Biochemist: What is the target, and where does the binder sit?

Structural biologist: It is a spore coat protein U/FanG domain-containing protein from Alcaligenaceae. The site spans its C-terminal strand, an earlier strand and adjoining loops. All structures here are computed, and each effect on binding is a judgment from a predicted interface, not a measurement.

Biochemist: The target sequence is: MNSLSRYASQALLGGLVLLGSAGGASAVTTSSQFNVLINVQPSCTFTTAPTDLNFGSVASSGQATGSTEFDLQCTTGTAPVISLTSGNSWTMKGVDTTPYNNTSATIAYTLYSDSSYSTQWDDTHTKTAVNDGSAQHFTVYGKVPATGTVVGNFKDTVTVTLTY

The starting 69-residue minibinder is: MTAYFEIDGKNDASQIAQEAADFFRLFNLDGDDDSKVTLYIFEREDGKRYEFTRERKDGTITDSQKRLN

In silico complex, binder last:
Amino acid sequence: MNSLSRYASQALLGGLVLLGSAGGASAVTTSSQFNVLINVQPSCTFTTAPTDLNFGSVASSGQATGSTEFDLQCTTGTAPVISLTSGNSWTMKGVDTTPYNNTSATIAYTLYSDSSYSTQWDDTHTKTAVNDGSAQHFTVYGKVPATGTVVGNFKDTVTVTLTY
Amino acid sequence: MTAYFEIDGKNDASQIAQEAADFFRLFNLDGDDDSKVTLYIFEREDGKRYEFTRERKDGTITDSQKRLN
């Protein structure tokens, strides 16, 4: 049953000639629209990731300092809050490494955002990046006010958290 | 969701962080819905292990990273 297709062909040829002669029509434009959509999500990237902050070797009790750096770049309009979280309540814990096996001793330390060790940086004392889309440089300064007398290797793990 | 990558060759911390960023971008499950994605990267040359997390909750994005060893 394809009578509709044959019928439409014959009607189009005949009807187009006759209907085209009607007067009174002005130029008519027909238009239609569709959207073109994209979603761009906020994101941050470490263009230089932080490395270990190593206080080095200390032969006797006293102070020790160290630093590490990172660069961060975010999408324009994105200003992350940067927090640092200690795995062990801001202490480095002794690790079992030959010839040292003391795992109960700890060394307290603090991280700072300034080279004068005056502005603490942790999970409640944070920094905020700027929102202009530029690469931004950060330095984490660390200080051990007293290393104590227990020899060994000591470690803590710090989590860097960006909230935006 | 949790994913595990092993990578060959010498990679510094910045190259490993870039692998995590590429994974989160290619995965692109960052619609408006709440989600949490964790990526572990093991770098075989130096034995370095990293944890990367992205969480979206109520429109807020939290990215974290740490060295596991």

How do they meet?

Structural biologist: The binder's fourth strand pairs with the target's C-terminal strand, while its helix lies against target Thr45 and Ala49. I'll call the best design so far the baseline.

Biochemist: Binder Gln65 packs against target Phe46 and pairs with the Val160 backbone. Which way does Gln65 to Val shift affinity?

Structural biologist: Downward, by prediction, with no reliable pose. Valine usually suits strands, so the cause is unclear.

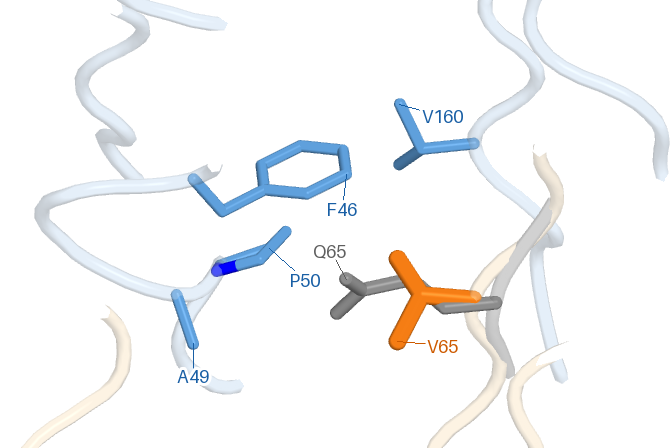
Gln65 to Val near target Phe46 and Val160, with the old side chain gray, the new orange and target residues blue. These views use one predicted model apiece and draw its polar contacts as dashes; the text goes by what most predictions agree on, which may be fewer bonds.

Biochemist: Binder Leu29, in a loop, and Thr53, in the third strand, make no lasting target contact. Is Leu29 to His with Thr53 to Val a gain or a loss?

Structural biologist: A predicted gain, and both enter the baseline. Neither settles against the target, but binder Asn28 now touches target Gln41. The benefit may be indirect, and I can't credit either mutation alone.

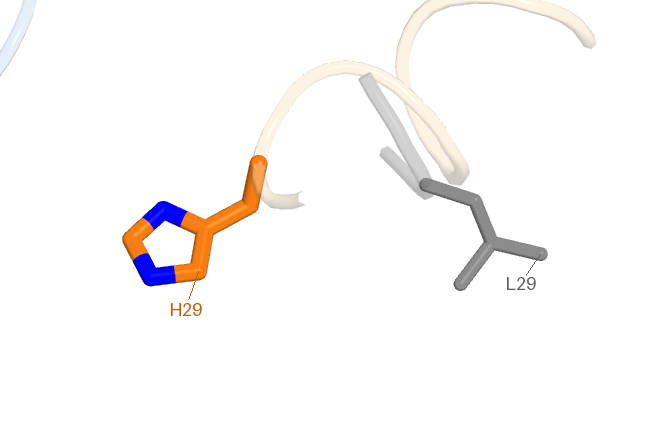
Leu29 to His, with the old binder overlaid on the new pose and no target residue close enough to draw.

Biochemist: Binder Arg67 forms a salt bridge with target Asp52. Would Arg67 to Tyr hurt the grip?

Structural biologist: Yes, predicted binding weakens sharply, and the pose becomes uncertain. Tyrosine probably can't replace arginine's charged guanidinium against that carboxylate.

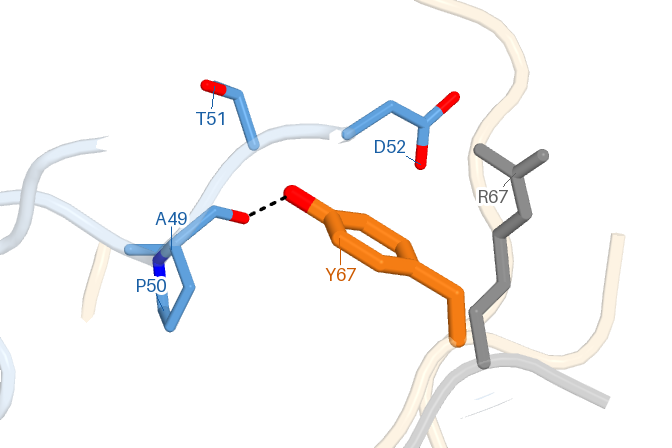
Arg67 to Tyr near target Thr51 and Asp52.

Biochemist: Binder Ile61 packs against target Tyr164 and hydrogen-bonds with its backbone. How do you view Ile61 to Asp?

Structural biologist: Seemingly a large loss, with no dependable pose predicted. Aspartate is a poor strand former and puts charge where a hydrophobic group met the ring.

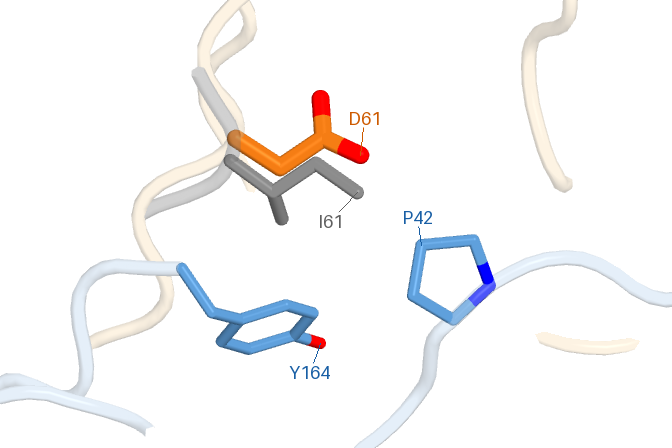
Ile61 to Asp on the earlier pose, near target Pro42 and Tyr164.

Biochemist: In the binder's helix, Ala17 grazes target Phe46 and Ala49. Where does Ala17 to Val send affinity?

Structural biologist: Predicted affinity drops. Valine packs against both, but binder Asn28 and Arg56 lose target Gln41. Extra bulk may shift the binder, trading distant contacts for local ones.

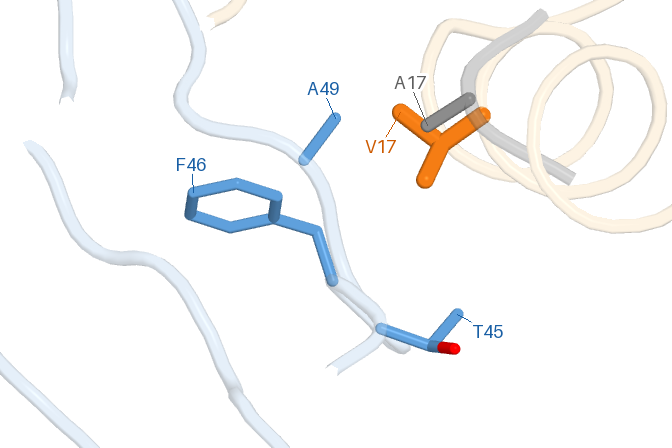
Ala17 to Val near target Phe46 and Ala49.

Biochemist: Binder Arg54, in the third strand, hydrogen-bonds to target Tyr164. Is Arg54 to Leu a gain or a loss?

Structural biologist: A large predicted loss, without a trustworthy pose. Leucine is shorter and its side chain can't donate hydrogen bonds, which may both matter.

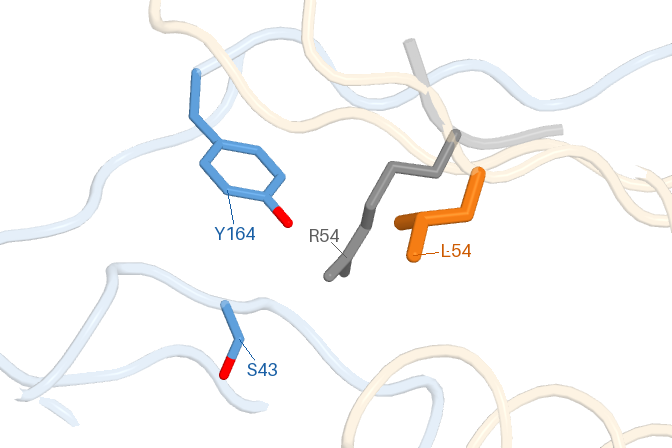
Arg54 to Leu on the earlier pose, near target Ser43 and Tyr164.

Biochemist: Binder Gln65 still contacts target Phe46 and Val160. Would Gln65 to Val hurt now, with His29 and Val53 present?

Structural biologist: No, predicted binding improves, and Val65 joins the baseline. It keeps both contacts and adds target Pro50, plausibly suiting that hydrophobic patch. Binder Ala13 and Ile16 now pack against target Ala49, with Ala13 also bonding to its backbone. Meanwhile, binder Ser14 loses Ala49, Asn28 loses Gln41, and Arg54 loses Tyr164. The reversal suggests that background matters, though prediction variability could contribute.

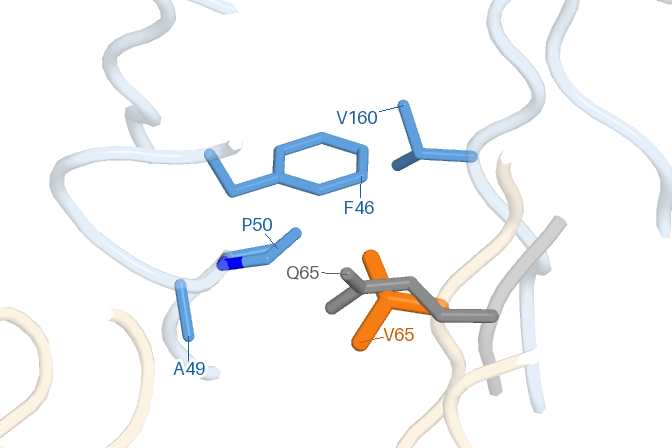
Gln65 to Val near target Phe46, Pro50 and Val160.

Biochemist: Binder Ser64, in the pairing strand, rests against target Thr161. What's your view of Ser64 to Met?

Structural biologist: Apparently a large loss, and the model can't place the binder reliably. Methionine may be too long beside that threonine.

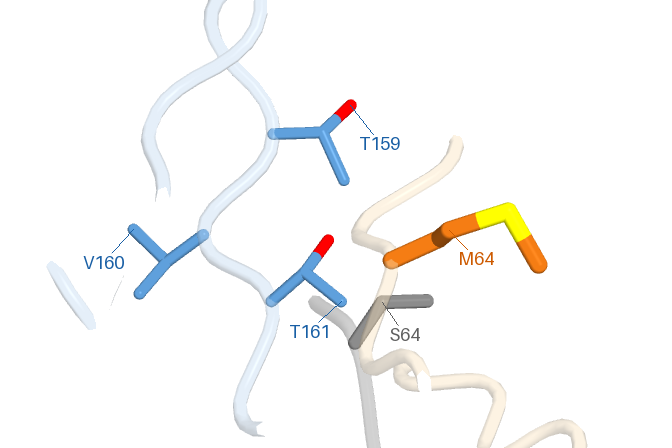
Ser64 to Met on the earlier pose, near target Thr159 and Thr161.

Biochemist: Binder Ser14 brushes target Thr47 and Thr48, and Arg54 now bonds to the target's Cys44 backbone. Which way do Ser14 to Glu and Arg54 to Lys move affinity?

Structural biologist: Neither way; predicted affinity is about unchanged, so the baseline stays. Glu14 remains peripheral, while Lys54 bonds to target Tyr164. Another long, positive donor seems acceptable there.

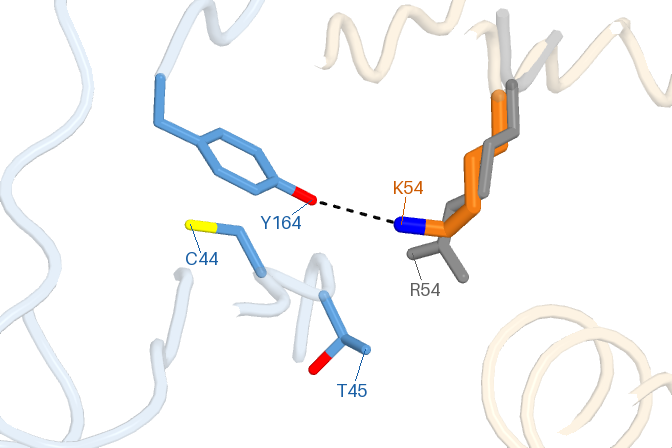
Arg54 to Lys near target Cys44 and Tyr164.

Biochemist: Binder Thr62 packs against target Thr161 and Thr163, and Arg67 pairs with Asp52. Is Thr62 to Val with Arg67 to Lys a gain or a loss?

Structural biologist: A large predicted loss, leaving the pose unresolved. Valine removes a hydroxyl among threonines, and lysine keeps the charge but changes its reach and geometry. Either could be responsible.

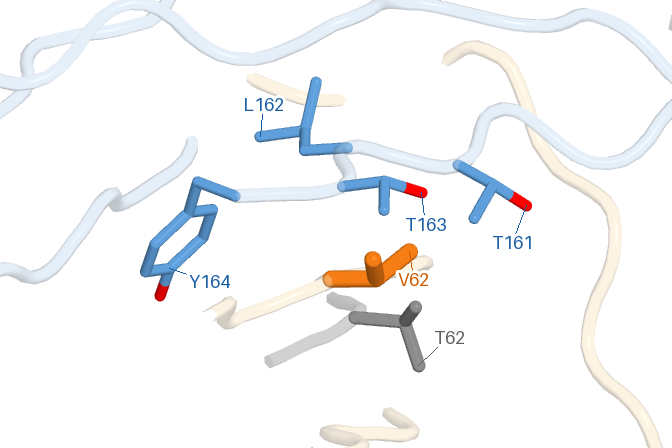
Thr62 to Val on the earlier pose, near target Thr161 and Thr163.

Biochemist: Binder Ala13 packs and bonds with target Ala49, while Arg54 holds the Cys44 backbone. Would Ala13 to Gly with Arg54 to Lys hurt?

Structural biologist: Yes, severely in the prediction, with no convincing pose. Lys54 was tolerated alongside Glu14, so I suspect glycine, which removes a methyl and loosens helices. This variant doesn't isolate it, though.

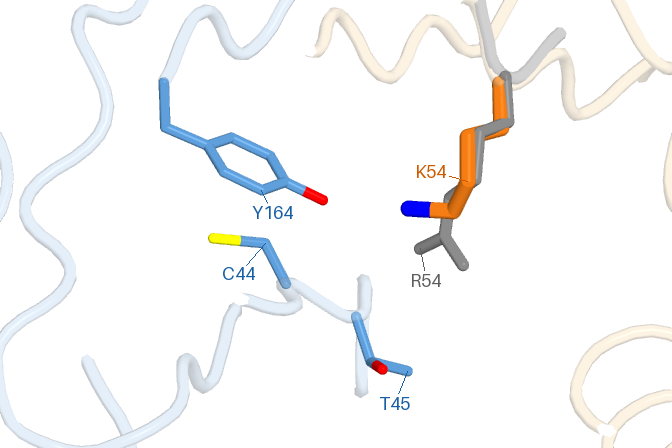
Arg54 to Lys near target Cys44, Thr45 and Tyr164.

Biochemist: And how do you view Ala13 to Pro, at that same contact with target Ala49?

Structural biologist: Seemingly a gain in predicted binding, and it enters the baseline. Proline keeps the backbone bond and packs against target Thr48, Ala49 and Thr51. Binder Ser14 gains a hydrogen bond to Thr48, although Ala17 loses Ala49. Proline often fits at the start of a helix, and its rigid ring probably complements this surface.

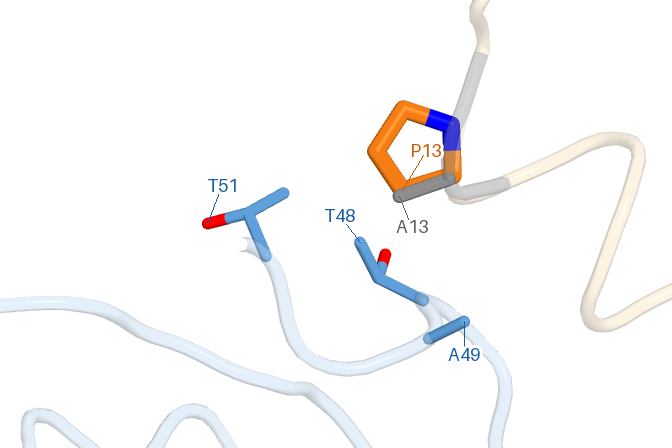
Ala13 to Pro near target Thr48, Ala49 and Thr51.

Biochemist: Binder Ile61 lies against target Tyr164. Binder Asp63 pairs with the Leu162 backbone, hydrogen-bonds to Tyr164 and packs against both. Which way do Ile61 to Val and Asp63 to Phe shift affinity?

Structural biologist: Steeply downward, by prediction, with no credible pose. Phenylalanine adds bulk and removes a carboxylate, while valine trims the packing. This pair alone can't separate those effects.

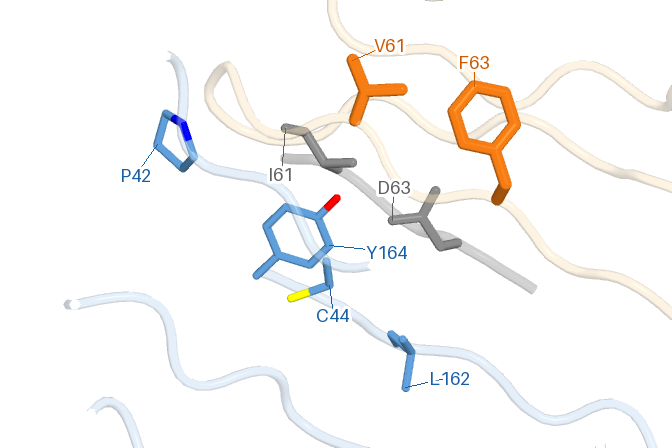
Ile61 to Val and Asp63 to Phe on the earlier pose, near target Leu162 and Tyr164.

Biochemist: Binder Ala17 now packs against target Phe46, Thr47 and Thr48, and the binder's loop residue Asp32 skims Gln41. Is Ala17 to Val with Asp32 to Asn a gain or a loss?

Structural biologist: A large predicted loss. Val17 adds target Ala49, but binder Pro13 loses its hold on Thr48 and Ala49, and Asn32 has no stable contact. Valine may wedge the helix away, though Asn32 could share the blame.

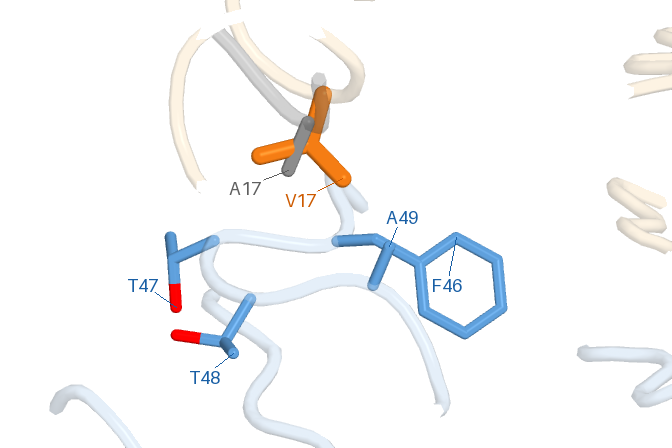
Ala17 to Val near target Phe46, Thr47, Thr48 and Ala49.

Biochemist: Binder Ala17 has those same neighbors, and Lys48, in the binder's third strand, just reaches target Asp52. Would Ala17 to Leu with Lys48 to Thr hurt?

Structural biologist: Yes, predicted binding falls greatly, and no pose is well supported. Crowding at position 17 would fit both valine results, but losing a positive charge near Asp52 may also count.

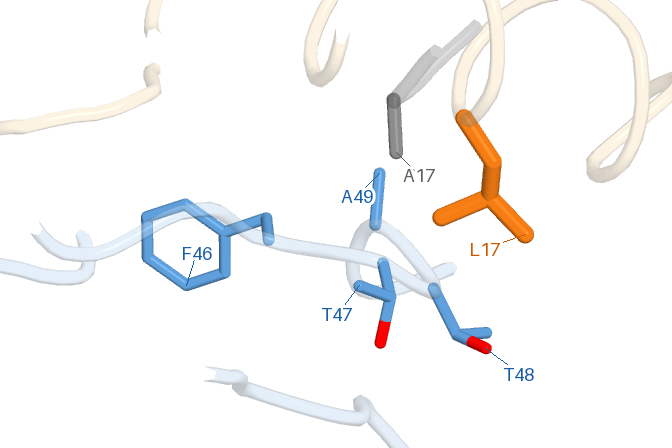
Ala17 to Leu near target Phe46, Thr47, Thr48 and Ala49.

Biochemist: What about Ile61 to Val alone, where the binder meets target Tyr164?

Structural biologist: Seemingly a wash in predicted binding, so Ile61 stays. Valine preserves the packing and backbone bond, suggesting that either branched hydrophobic residue serves. That points to Phe63 as the trouble in the earlier pair.

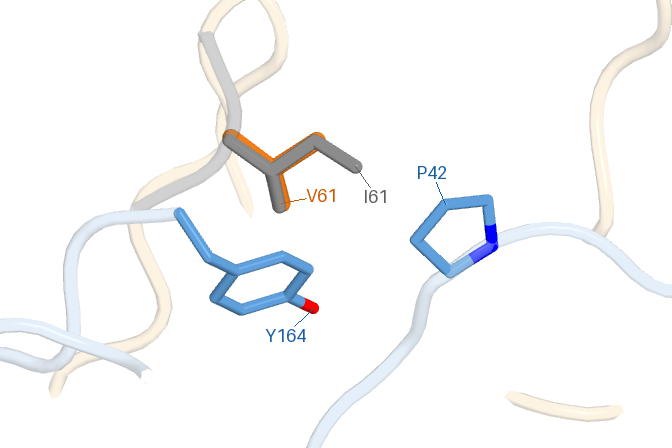
Ile61 to Val near target Pro42 and Tyr164.

Biochemist: Binder Thr60 lightly touches target Thr163 and Tyr164, and Asp63 engages Leu162 and Tyr164. Where do Thr60 to Val and Asp63 to Leu send affinity?

Structural biologist: Far downward, the model predicts, with an uncertain pose. As with phenylalanine, losing aspartate's hydrogen bond to Tyr164 is a plausible cause, but Val60 isn't cleared.

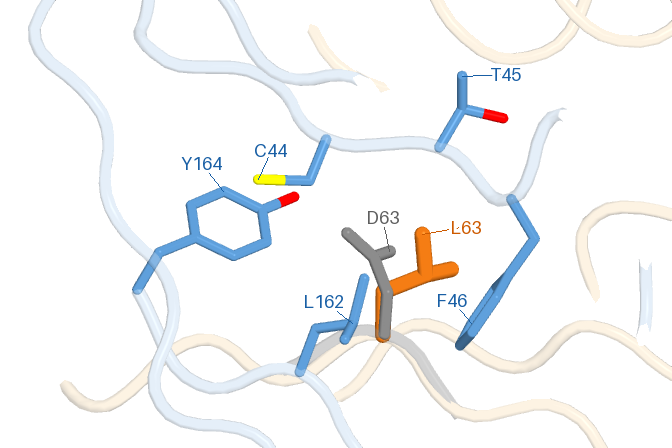
Asp63 to Leu near target Phe46, Leu162 and Tyr164.

Biochemist: Binder Ser14 hydrogen-bonds to target Thr48. Is Ser14 to Ala a gain or a loss?

Structural biologist: Neither, by prediction, so serine stays. Alanine only brushes target Thr47 and Thr48, while binder Ala17 regains Ala49. The hydrogen bond appears dispensable.

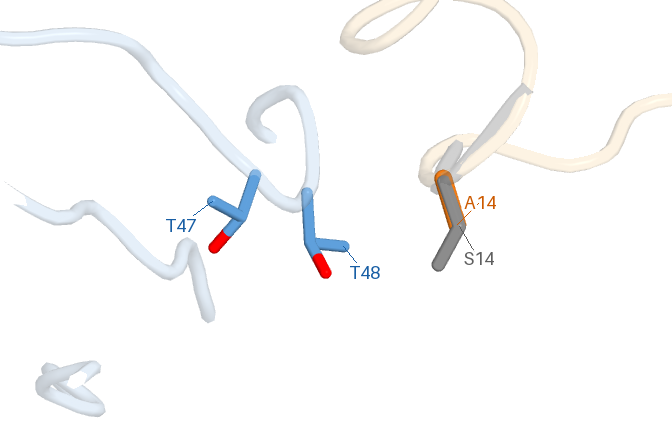
Ser14 to Ala near target Thr47 and Thr48.

Biochemist: Which design comes out best?

Structural biologist: The one carrying Ala13 to Pro, Leu29 to His, Thr53 to Val and Gln65 to Val. Its interface is confidently modelled, and its predicted binding is far better than the starting design's.

Its sequence is: MTAYFEIDGKNDPSQIAQEAADFFRLFNHDGDDDSKVTLYIFEREDGKRYEFVRERKDGTITDSVKRLN

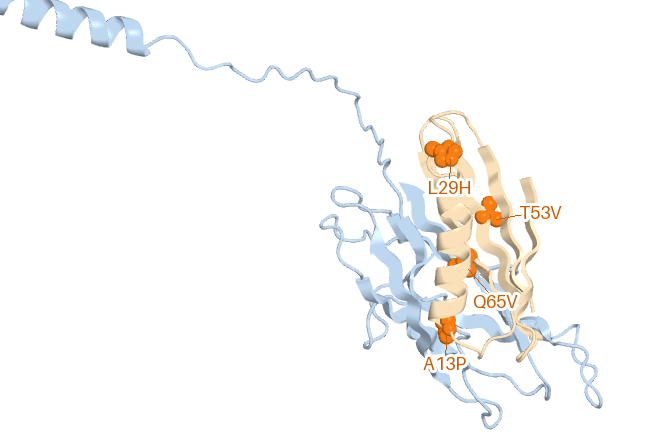
The final complex, with the target pale blue, the binder pale orange and side chains that differ from the start as orange spheres.

Biochemist: So what does this target want from a binder?

Structural biologist: The predictions favor a strand paired with target Val160, Leu162 and Tyr164. Along that binder strand, they favor isoleucine or valine at 61, aspartate at 63, a small residue at 64, and arginine at 67 facing target Asp52. Valine at 65 suits target Phe46 and Pro50, at least with binder His29 and Val53 present. Nearby, binder position 54 seems to need a long, positive hydrogen-bond donor.

In the binder's helix, they favor proline at 13 against target Ala49 and alanine at 17, while 14 is permissive. They disfavor bulk at 17 or 64, charge at 61, and hydrophobic replacements at 54 or 63. Glycine at 13, valine at 62 and lysine at 67 are also suspect, though each appears only alongside another mutation.